# A nanobody against a Synechococcus protein

A glutamate on one of the target's helices offers a charged foothold beside a patch of leucine, isoleucine and methionine side chains. The target is a putative transcriptional regulator from Synechococcus sp. PCC 7502, possibly just one domain of it, and the binder is a nanobody. All structures and changes in binding here come from a computer model's assessment of predicted interfaces, and none is measured.

Target sequence: MVTSHQSAKLIKELRYRLGMTQEQFAVQLGVTVSAVNRWENGKVQPSPLALRAMEYLANKDHAMADA

Starting nanobody: QVQLVESVGGLVQPGDSLRLSCAASGPSFSRYEMAWFRQVPGKEREFVSHISIGGSTFYADSVEGRFTISRDSAKRTVYLQMNTLAPEDTAAYYCAAAPTFSFDTGRDSSYDSWGQGTLVTVSS

A model of the two together, with the target as the first chain:
Amino acid sequence: MVTSHQSAKLIKELRYRLGMTQEQFAVQLGVTVSAVNRWENGKVQPSPLALRAMEYLANKDHAMADA
Amino acid sequence: QVQLVESVGGLVQPGDSLRLSCAASGPSFSRYEMAWFRQVPGKEREFVSHISIGGSTFYADSVEGRFTISRDSAKRTVYLQMNTLAPEDTAAYYCAAAPTFSFDTGRDSSYDSWGQGTLVTVSS
């Protein structure tokens, strides 16, 4: 399992890869922008549900290649 | 599934350095999360290092500060630079790849492609 600091690095990388602001990312995930900010600064570990939602979002990137 | 081939390992002395490489065949190397694992005979395979497609790196506590993972997309190769080697680093080293993003970077089940393994022996 990753720590809150390790997940912070991956979350920020994912958001940059998707080209989203923290606010846009929060909207996509159904969370507050404050929650995203706290995740990316390593202040709190996202819930397992939030981590799963981010994995789905990351792996659906390939669908844009079909458009 | 990508095919992975590790470089030849070796026999080295304590304190030496060794660089392993892992060549990937396949057109989508830049989309793969890459990792190194190692296994001592009779023990469970253990995580060594991970590099994400965006370049974030992660290390097991036992190797942090001594080992460096890197990747070269043009050569479709991932590297493990191992410095300050000790007898406890003796193991078969495996390159691993995952085509999908996961927060479980240290679990071998996160990776679906594996190299054949290469032996690194650090003698006393």
């Amino acid at each position: 399992m990753v720590t809150s600091h390790q997940s912070a690095k991956l979350i920020k990388e994912l958001r940059y890869r998707l080209g989203m602001t923290q606010e846009q990312f929060a909207v996509q995930l159904g969370v507050t922008v404050s929650a995203v900010n706290r995740w990316e600064n390593g202040k709190v570990q996202p819930s397992p549900l939030a981590l799963r939602a981010m994995e789905y979002l990351a792996n659906k990137d390939h669908a844009m290649a079909d458009a | 599934q990508v095919q992975l081939v590790e470089s030849v390992g070796g026999l080295v002395q304590p304190g030496d350095s060794l660089r392993l490489s892992c060549a990937a065949s396949g057109p989508s190397f830049s989309r793969y999360e890459m990792a190194w694992f190692r296994q001592v005979p009779g023990k469970e395979r253990e995580f060594v290092s991970h590099i994400s497609i965006g370049g974030s790196t992660f290390y097991a506590d036992s190797v942090e500060g001594r080992f460096t993972i890197s990747r070269d997309s043009a050569k479709r190769t991932v590297y493990l630079q191992m410095n300050t080697l000790a007898p406890e680093d003796t193991a078969a080293y495996y390159c691993a790849a995952a085509p999908t993003f996961s927060f479980d970077t240290g679990r071998d089940s996160s990776y679906d492609s594996w190299g054949q393994g290469t032996l690194v022996t650090v003698s006393s």

Numbering runs sequentially along each chain and follows no antibody scheme. Each candidate mutates the nanobody and is compared with the parent sequence, meaning the best design so far.

## CDR2 at the target's Glu13

The backbone of Gly54 hydrogen-bonds to the target's Glu13. What does Gly54Asn do?

Prediction: It strongly destabilizes the complex, and the model cannot place the nanobody with confidence. This turn may need glycine's small size or its backbone freedom.

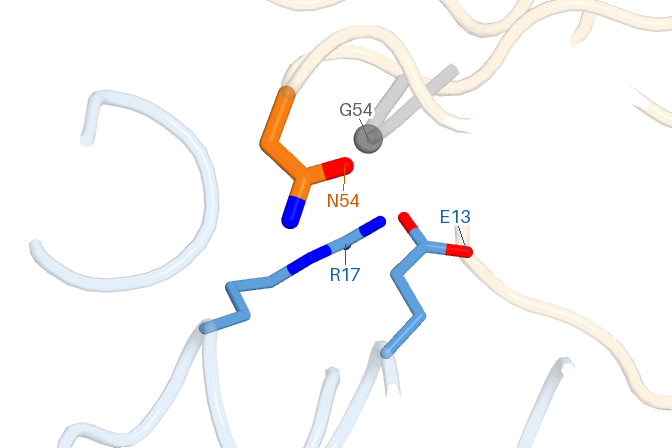
Gly54Asn near Glu13 and Arg17, with the old side chain in gray, the new one in orange and target residues in blue. Each close-up shows one of several predicted models, with close polar atoms joined by dashes; the description keeps to bonds found in a majority of the models.

Ser52 also hydrogen-bonds to the target's Glu13. How does Ser52Asn compare?

Prediction: It scores below the parent sequence. Asn52 keeps the bond, but elsewhere Arg31 leaves the target's His62 and Phe103 leaves its Ser7. The longer side chain may reach the glutamate only by shifting the nanobody.

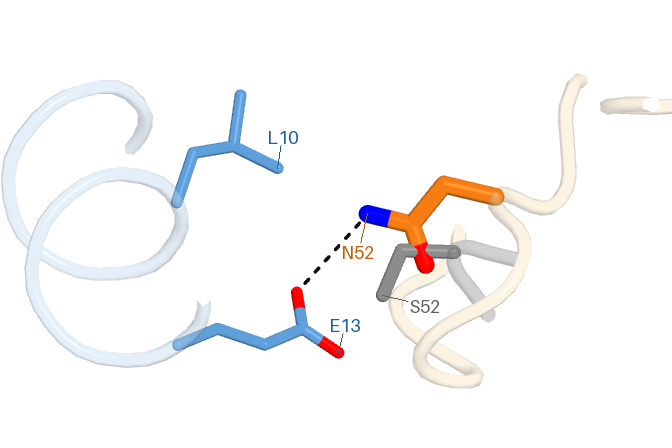
Ser52Asn with the target's Leu10 and Glu13.

## CDR3 between the helices

Phe103 nestles among the target's Ser7, Leu10, Ile11, Leu51, Met54 and Glu55, and its backbone hydrogen-bonds to Glu55. What follows from Phe103Leu?

Prediction: The mutation is very harmful, leaving no reliable binding arrangement. Leucine is hydrophobic too, but probably fills less of this pocket than a flat ring does.

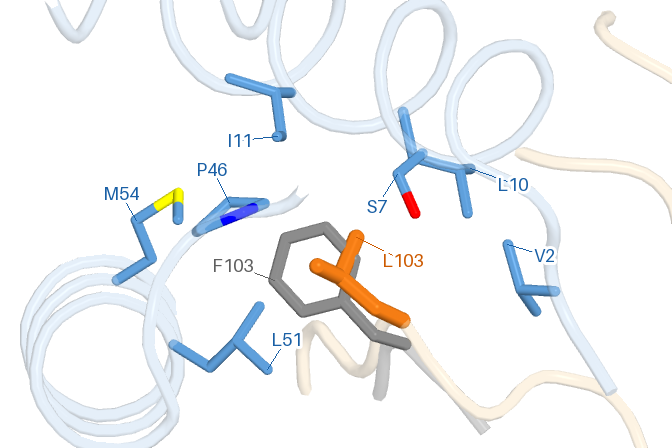
Phe103Leu with the target's Val2, Ser7, Leu10, Ile11, Pro46, Leu51 and Met54.

And Phe103Pro, in the same pocket?

Prediction: This candidate also scores far below the parent sequence, with an uncertain placement. Proline has little reach and no backbone NH, so it likely compromises both the packing and the bond to the target's Glu55.

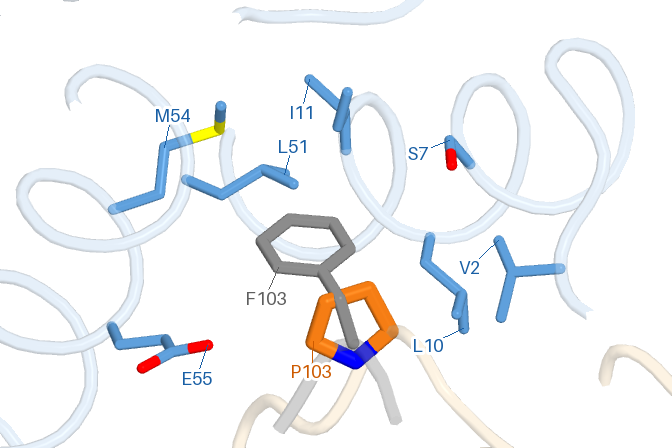
Phe103Pro among the target's Ser7, Leu10, Ile11, Leu51, Met54 and Glu55.

What about exchanging that phenyl ring for a larger one, with Phe103Trp?

Prediction: The complex is destabilized, though less severely. Trp103 keeps most of the pocket contacts, reaches the target's Val2 and hydrogen-bonds to the backbone of its Leu51, but loses Ile11. The larger ring may sit less deeply, which suggests a pocket sized for phenylalanine.

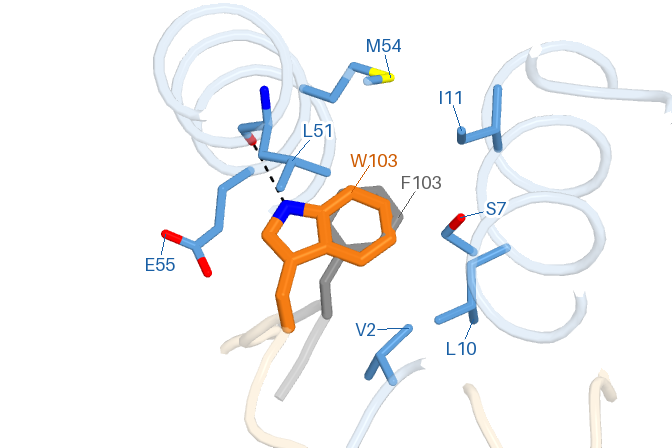
Phe103Trp among the target's Val2, Ser7, Leu10, Ile11, Leu51, Met54 and Glu55.

## Along CDR2 and CDR3

Thr57 in CDR2 makes a backbone hydrogen bond to the target's Lys9. What is the effect of Thr57Met?

Prediction: The mutation is harmless but brings no gain, so it is not kept. Met57 makes the same bond, as might be expected of a contact that does not use the side chain.

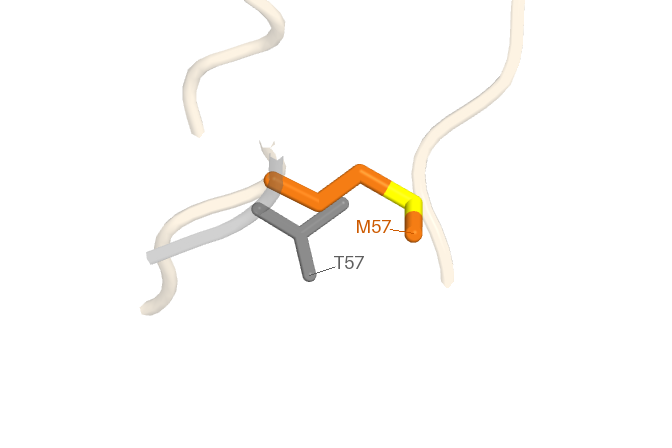
Thr57Met, with no target residue near enough to draw.

Phe101 in CDR3 rests against the target's Leu10, Leu14, Glu55 and Ala58, with a backbone hydrogen bond to Asn59. How does Phe101Ile fare?

Prediction: It scores below the parent sequence. Ile101 holds only the target's Ala58, and the backbone bond is gone. A shorter, branched side chain apparently cannot span the two helices.

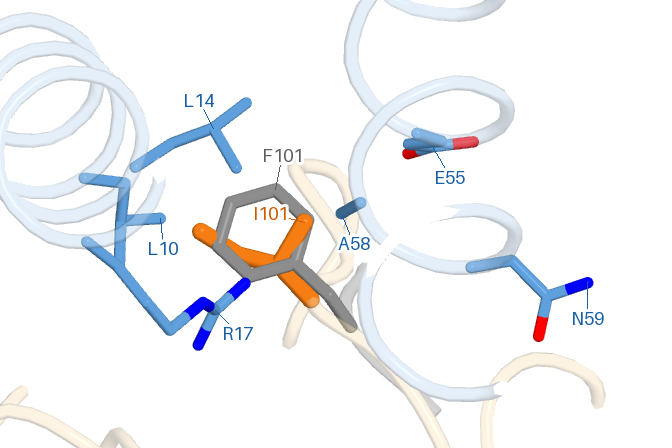
Phe101Ile with the target's Leu10, Leu14, Arg17, Glu55, Ala58 and Asn59.

Arg107 in CDR3 just grazes the target's Met1. What happens with Arg107Asn?

Prediction: The candidate scores level with the parent sequence, which stays. Asn107 grazes the same residue, so the positive charge seems to contribute little.

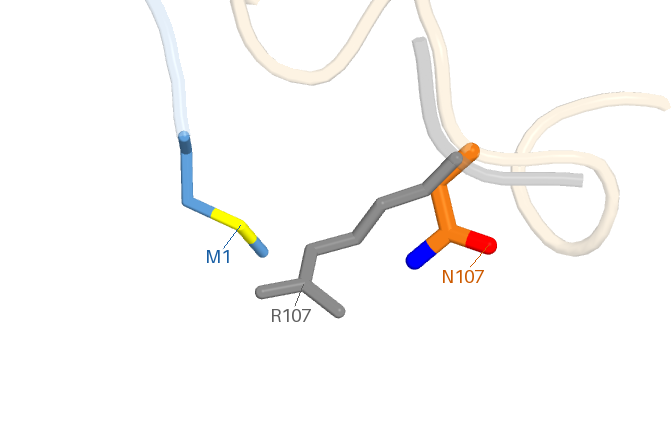
Arg107Asn beside the target's Met1.

Phe101 and Phe103 both lie against the target's Leu10 and Glu55. What if Phe101Ser and Phe103Leu are combined?

Prediction: The pair greatly destabilizes the complex, and no dependable arrangement emerges. Losing both rings probably strips away the hydrophobic core. Phe103Leu is very harmful alone, so the serine's share is unknown.

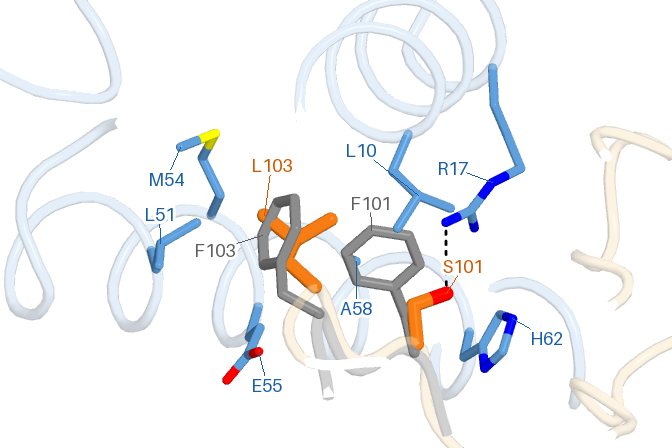
Phe101Ser and Phe103Leu with the target's Leu10, Arg17, Leu51, Met54, Glu55, Ala58 and His62.

Ile53 in CDR2 leans on the target's Arg17, while Ser102 in CDR3 only brushes its Leu10 and Glu55. What do Ile53Gln and Ser102Leu do together?

Prediction: They are harmful, and the nanobody's placement becomes uncertain. Glutamine might pack less well against the arginine, or leucine might crowd the neighboring phenylalanines, but the effects cannot be separated.

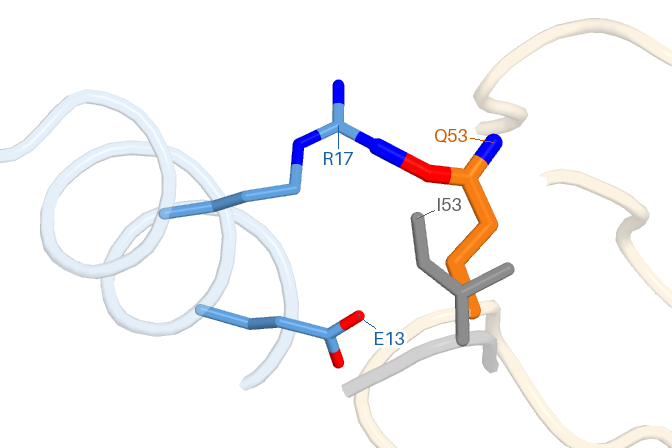
Ile53Gln near the target's Glu13 and Arg17.

## CDR3 and the ends of the target chain

Gly106 has no consistent contact with the target. Where does Gly106Asp land?

Prediction: It scores above the parent sequence and takes its place. Asp106 lightly touches the target's Met1, while Arg31 leaves its His62. These contacts hardly explain the gain, though aspartate may steady the loop or suit the positively charged amino terminus.

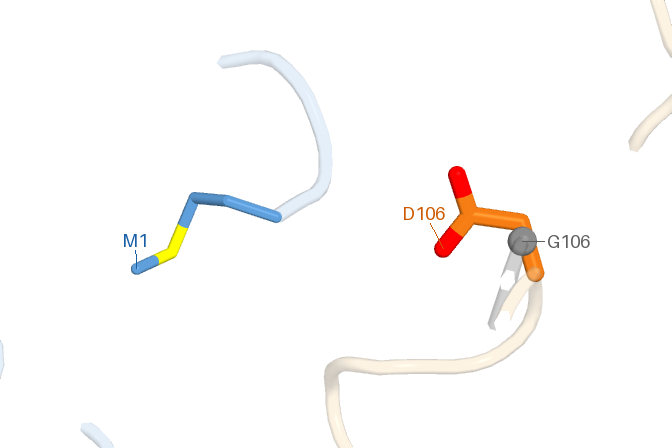
Gly106Asp beside the target's Met1.

Pro99 makes a backbone hydrogen bond to the target's His62, and Phe103 still fills its pocket. What comes of Pro99Tyr with Phe103Met?

Prediction: The combination is very harmful. Tyr99 keeps the bond and adds packing against His62, but Met103 no longer packs against the target's Met54 or Glu55. CDR2 also loses contacts with the target's Lys9 and Arg17. Poorer pocket filling would fit the other Phe103 candidates, although neither mutation is tested alone.

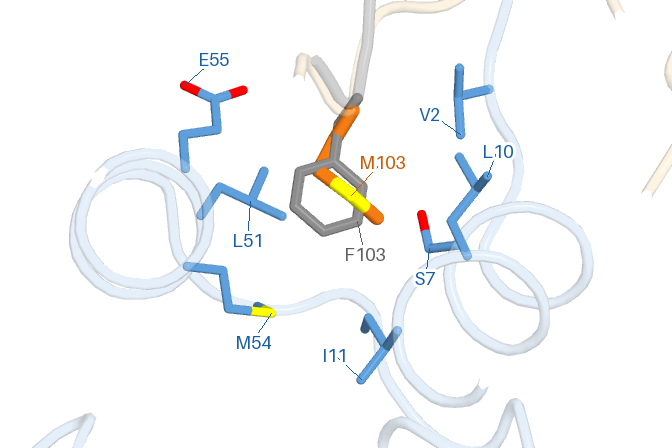
Phe103Met among the target's Val2, Ser7, Leu10, Ile11, Leu51, Met54 and Glu55.

Starting again from Pro99 and its bond to the target's His62, what does Pro99Arg do?

Prediction: Stability is about unchanged, and proline stays. Arg99 keeps the bond and forms a salt bridge with the target's Asp66, while Phe101 loses the target's Leu14. An exposed charge pair near a chain end may be worth little.

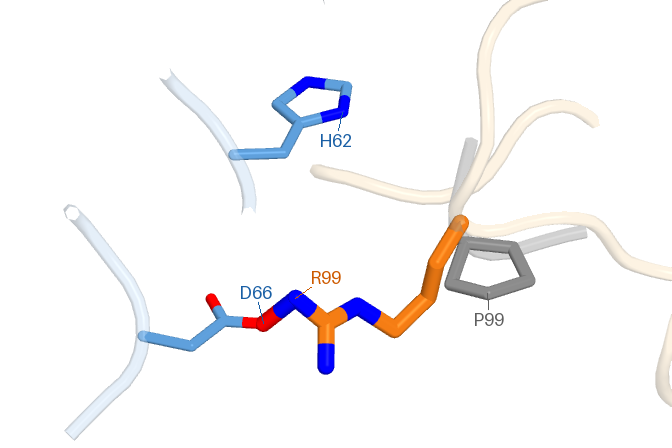
Pro99Arg with the target's His62 and Asp66.

## CDR2 and CDR1

Phe58 in CDR2 lies across the target's Gln6, Lys9 and Leu10. What does adding a hydroxyl with Phe58Tyr do?

Prediction: It destabilizes the complex. Tyr58 gains a hydrogen bond to the backbone of Gln6 but no longer packs against Lys9. The hydroxyl may be awkward to fit this close to the helix, costing more than its bond returns.

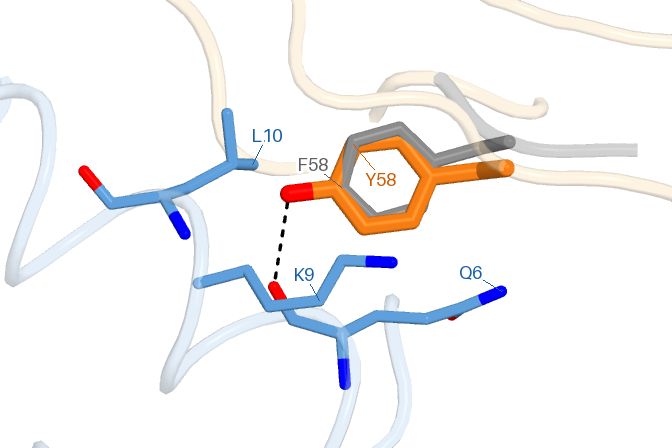
Phe58Tyr with the target's Gln6, Lys9 and Leu10.

Ser28 in CDR1 makes only glancing contact with the target's Asp66. How does Ser28Leu compare?

Prediction: The mutation is neutral and is left behind. Leu28 finds no lasting partner, so this position probably lies outside the working interface.

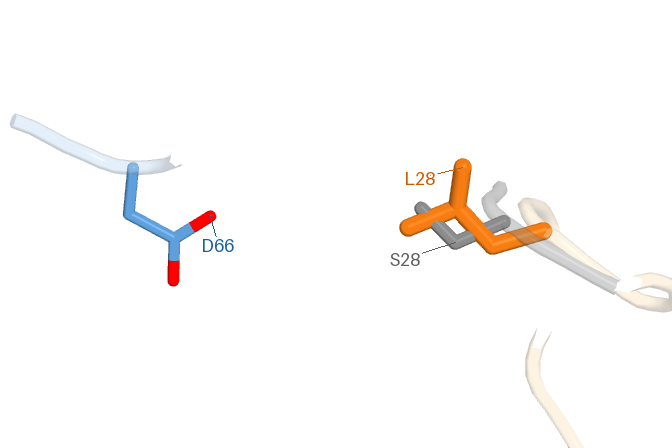
Ser28Leu near the target's Asp66.

Glu33 in CDR1 sits close to the like-charged Glu13 of the target, which Ser56 in CDR2 hydrogen-bonds through both side chain and backbone. What do Glu33Tyr and Ser56Thr do together?

Prediction: They stabilize the complex, and both enter the parent sequence. Tyr33 lightly touches the target's Glu13 and Arg17. Thr56 still bonds to Glu13 and now packs against the target's Lys9, although Thr57 loses its backbone bond there. Relief of charge repulsion and threonine's extra methyl group are both plausible causes, and neither is isolated.

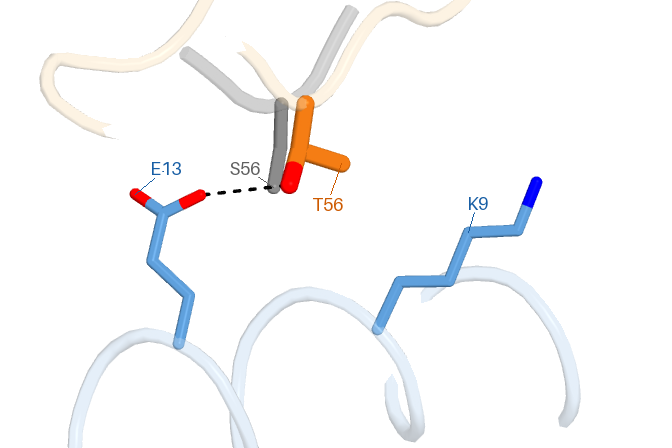
Ser56Thr with the target's Lys9 and Glu13.

In this parent sequence, Phe58 touches the target's Gln6 and Leu10. What is the effect of Phe58Leu?

Prediction: The mutation is helpful and is kept. Leu58 holds both contacts, and neighboring Tyr59 gains a backbone hydrogen bond to Gln6, while Phe101 loses the target's Leu14. A smaller nonpolar side chain may let the strand settle closer to the helix, which would also fit the loss with tyrosine.

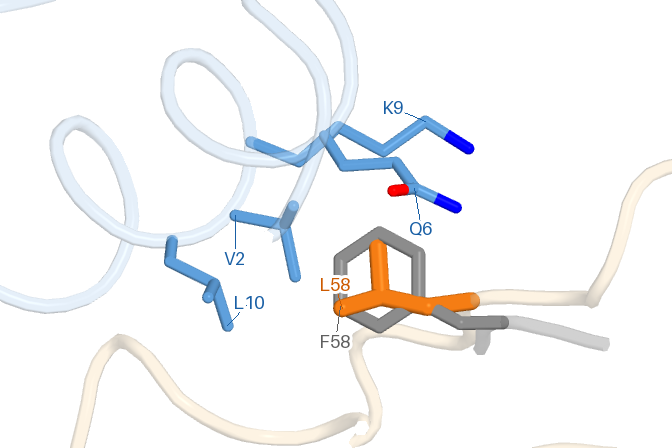
Phe58Leu with the target's Val2, Gln6, Lys9 and Leu10.

## What the target wants

The best design carries Glu33Tyr, Ser56Thr, Phe58Leu and Gly106Asp. It scores far above the starting nanobody, and its interface is modelled with confidence.

Final nanobody: QVQLVESVGGLVQPGDSLRLSCAASGPSFSRYYMAWFRQVPGKEREFVSHISIGGTTLYADSVEGRFTISRDSAKRTVYLQMNTLAPEDTAAYYCAAAPTFSFDTDRDSSYDSWGQGTLVTVSS

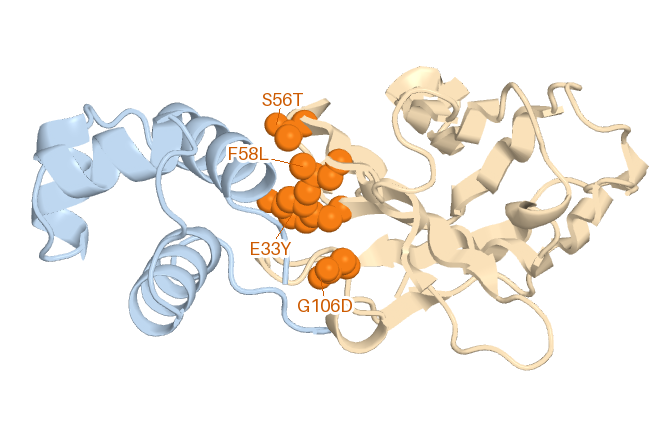
The final complex, with the target in pale blue, the nanobody in pale orange and the side chains that differ from the start as orange spheres.

The predictions favor phenylalanine at both 101 and 103 in CDR3. Phe103 fills the pocket formed by the target's Leu10, Ile11, Leu51 and Met54, while Phe101 spans from its Leu10 to Ala58. Their backbones bond to the target's Glu55 and Asn59.

Around the target's Glu13, they favor small CDR2 residues that offer hydrogen bonds: Ser52, Gly54 and Thr56, with Ile53 alongside against the target's Arg17. Thr56 is supported only together with Tyr33, which replaces a nearby negative charge. A compact, nonpolar leucine is preferred at 58. Aspartate is preferred to glycine at 106, and in the final model it hydrogen-bonds to the backbone of the target's Met1.

The predictions argue against replacing either CDR3 phenylalanine, enlarging positions 52 or 54, or putting tyrosine at 58. The single mutations at 28, 57, 99 and 107 make little predicted difference. An added hydrogen bond or salt bridge appears to count for less on this target than a close fit.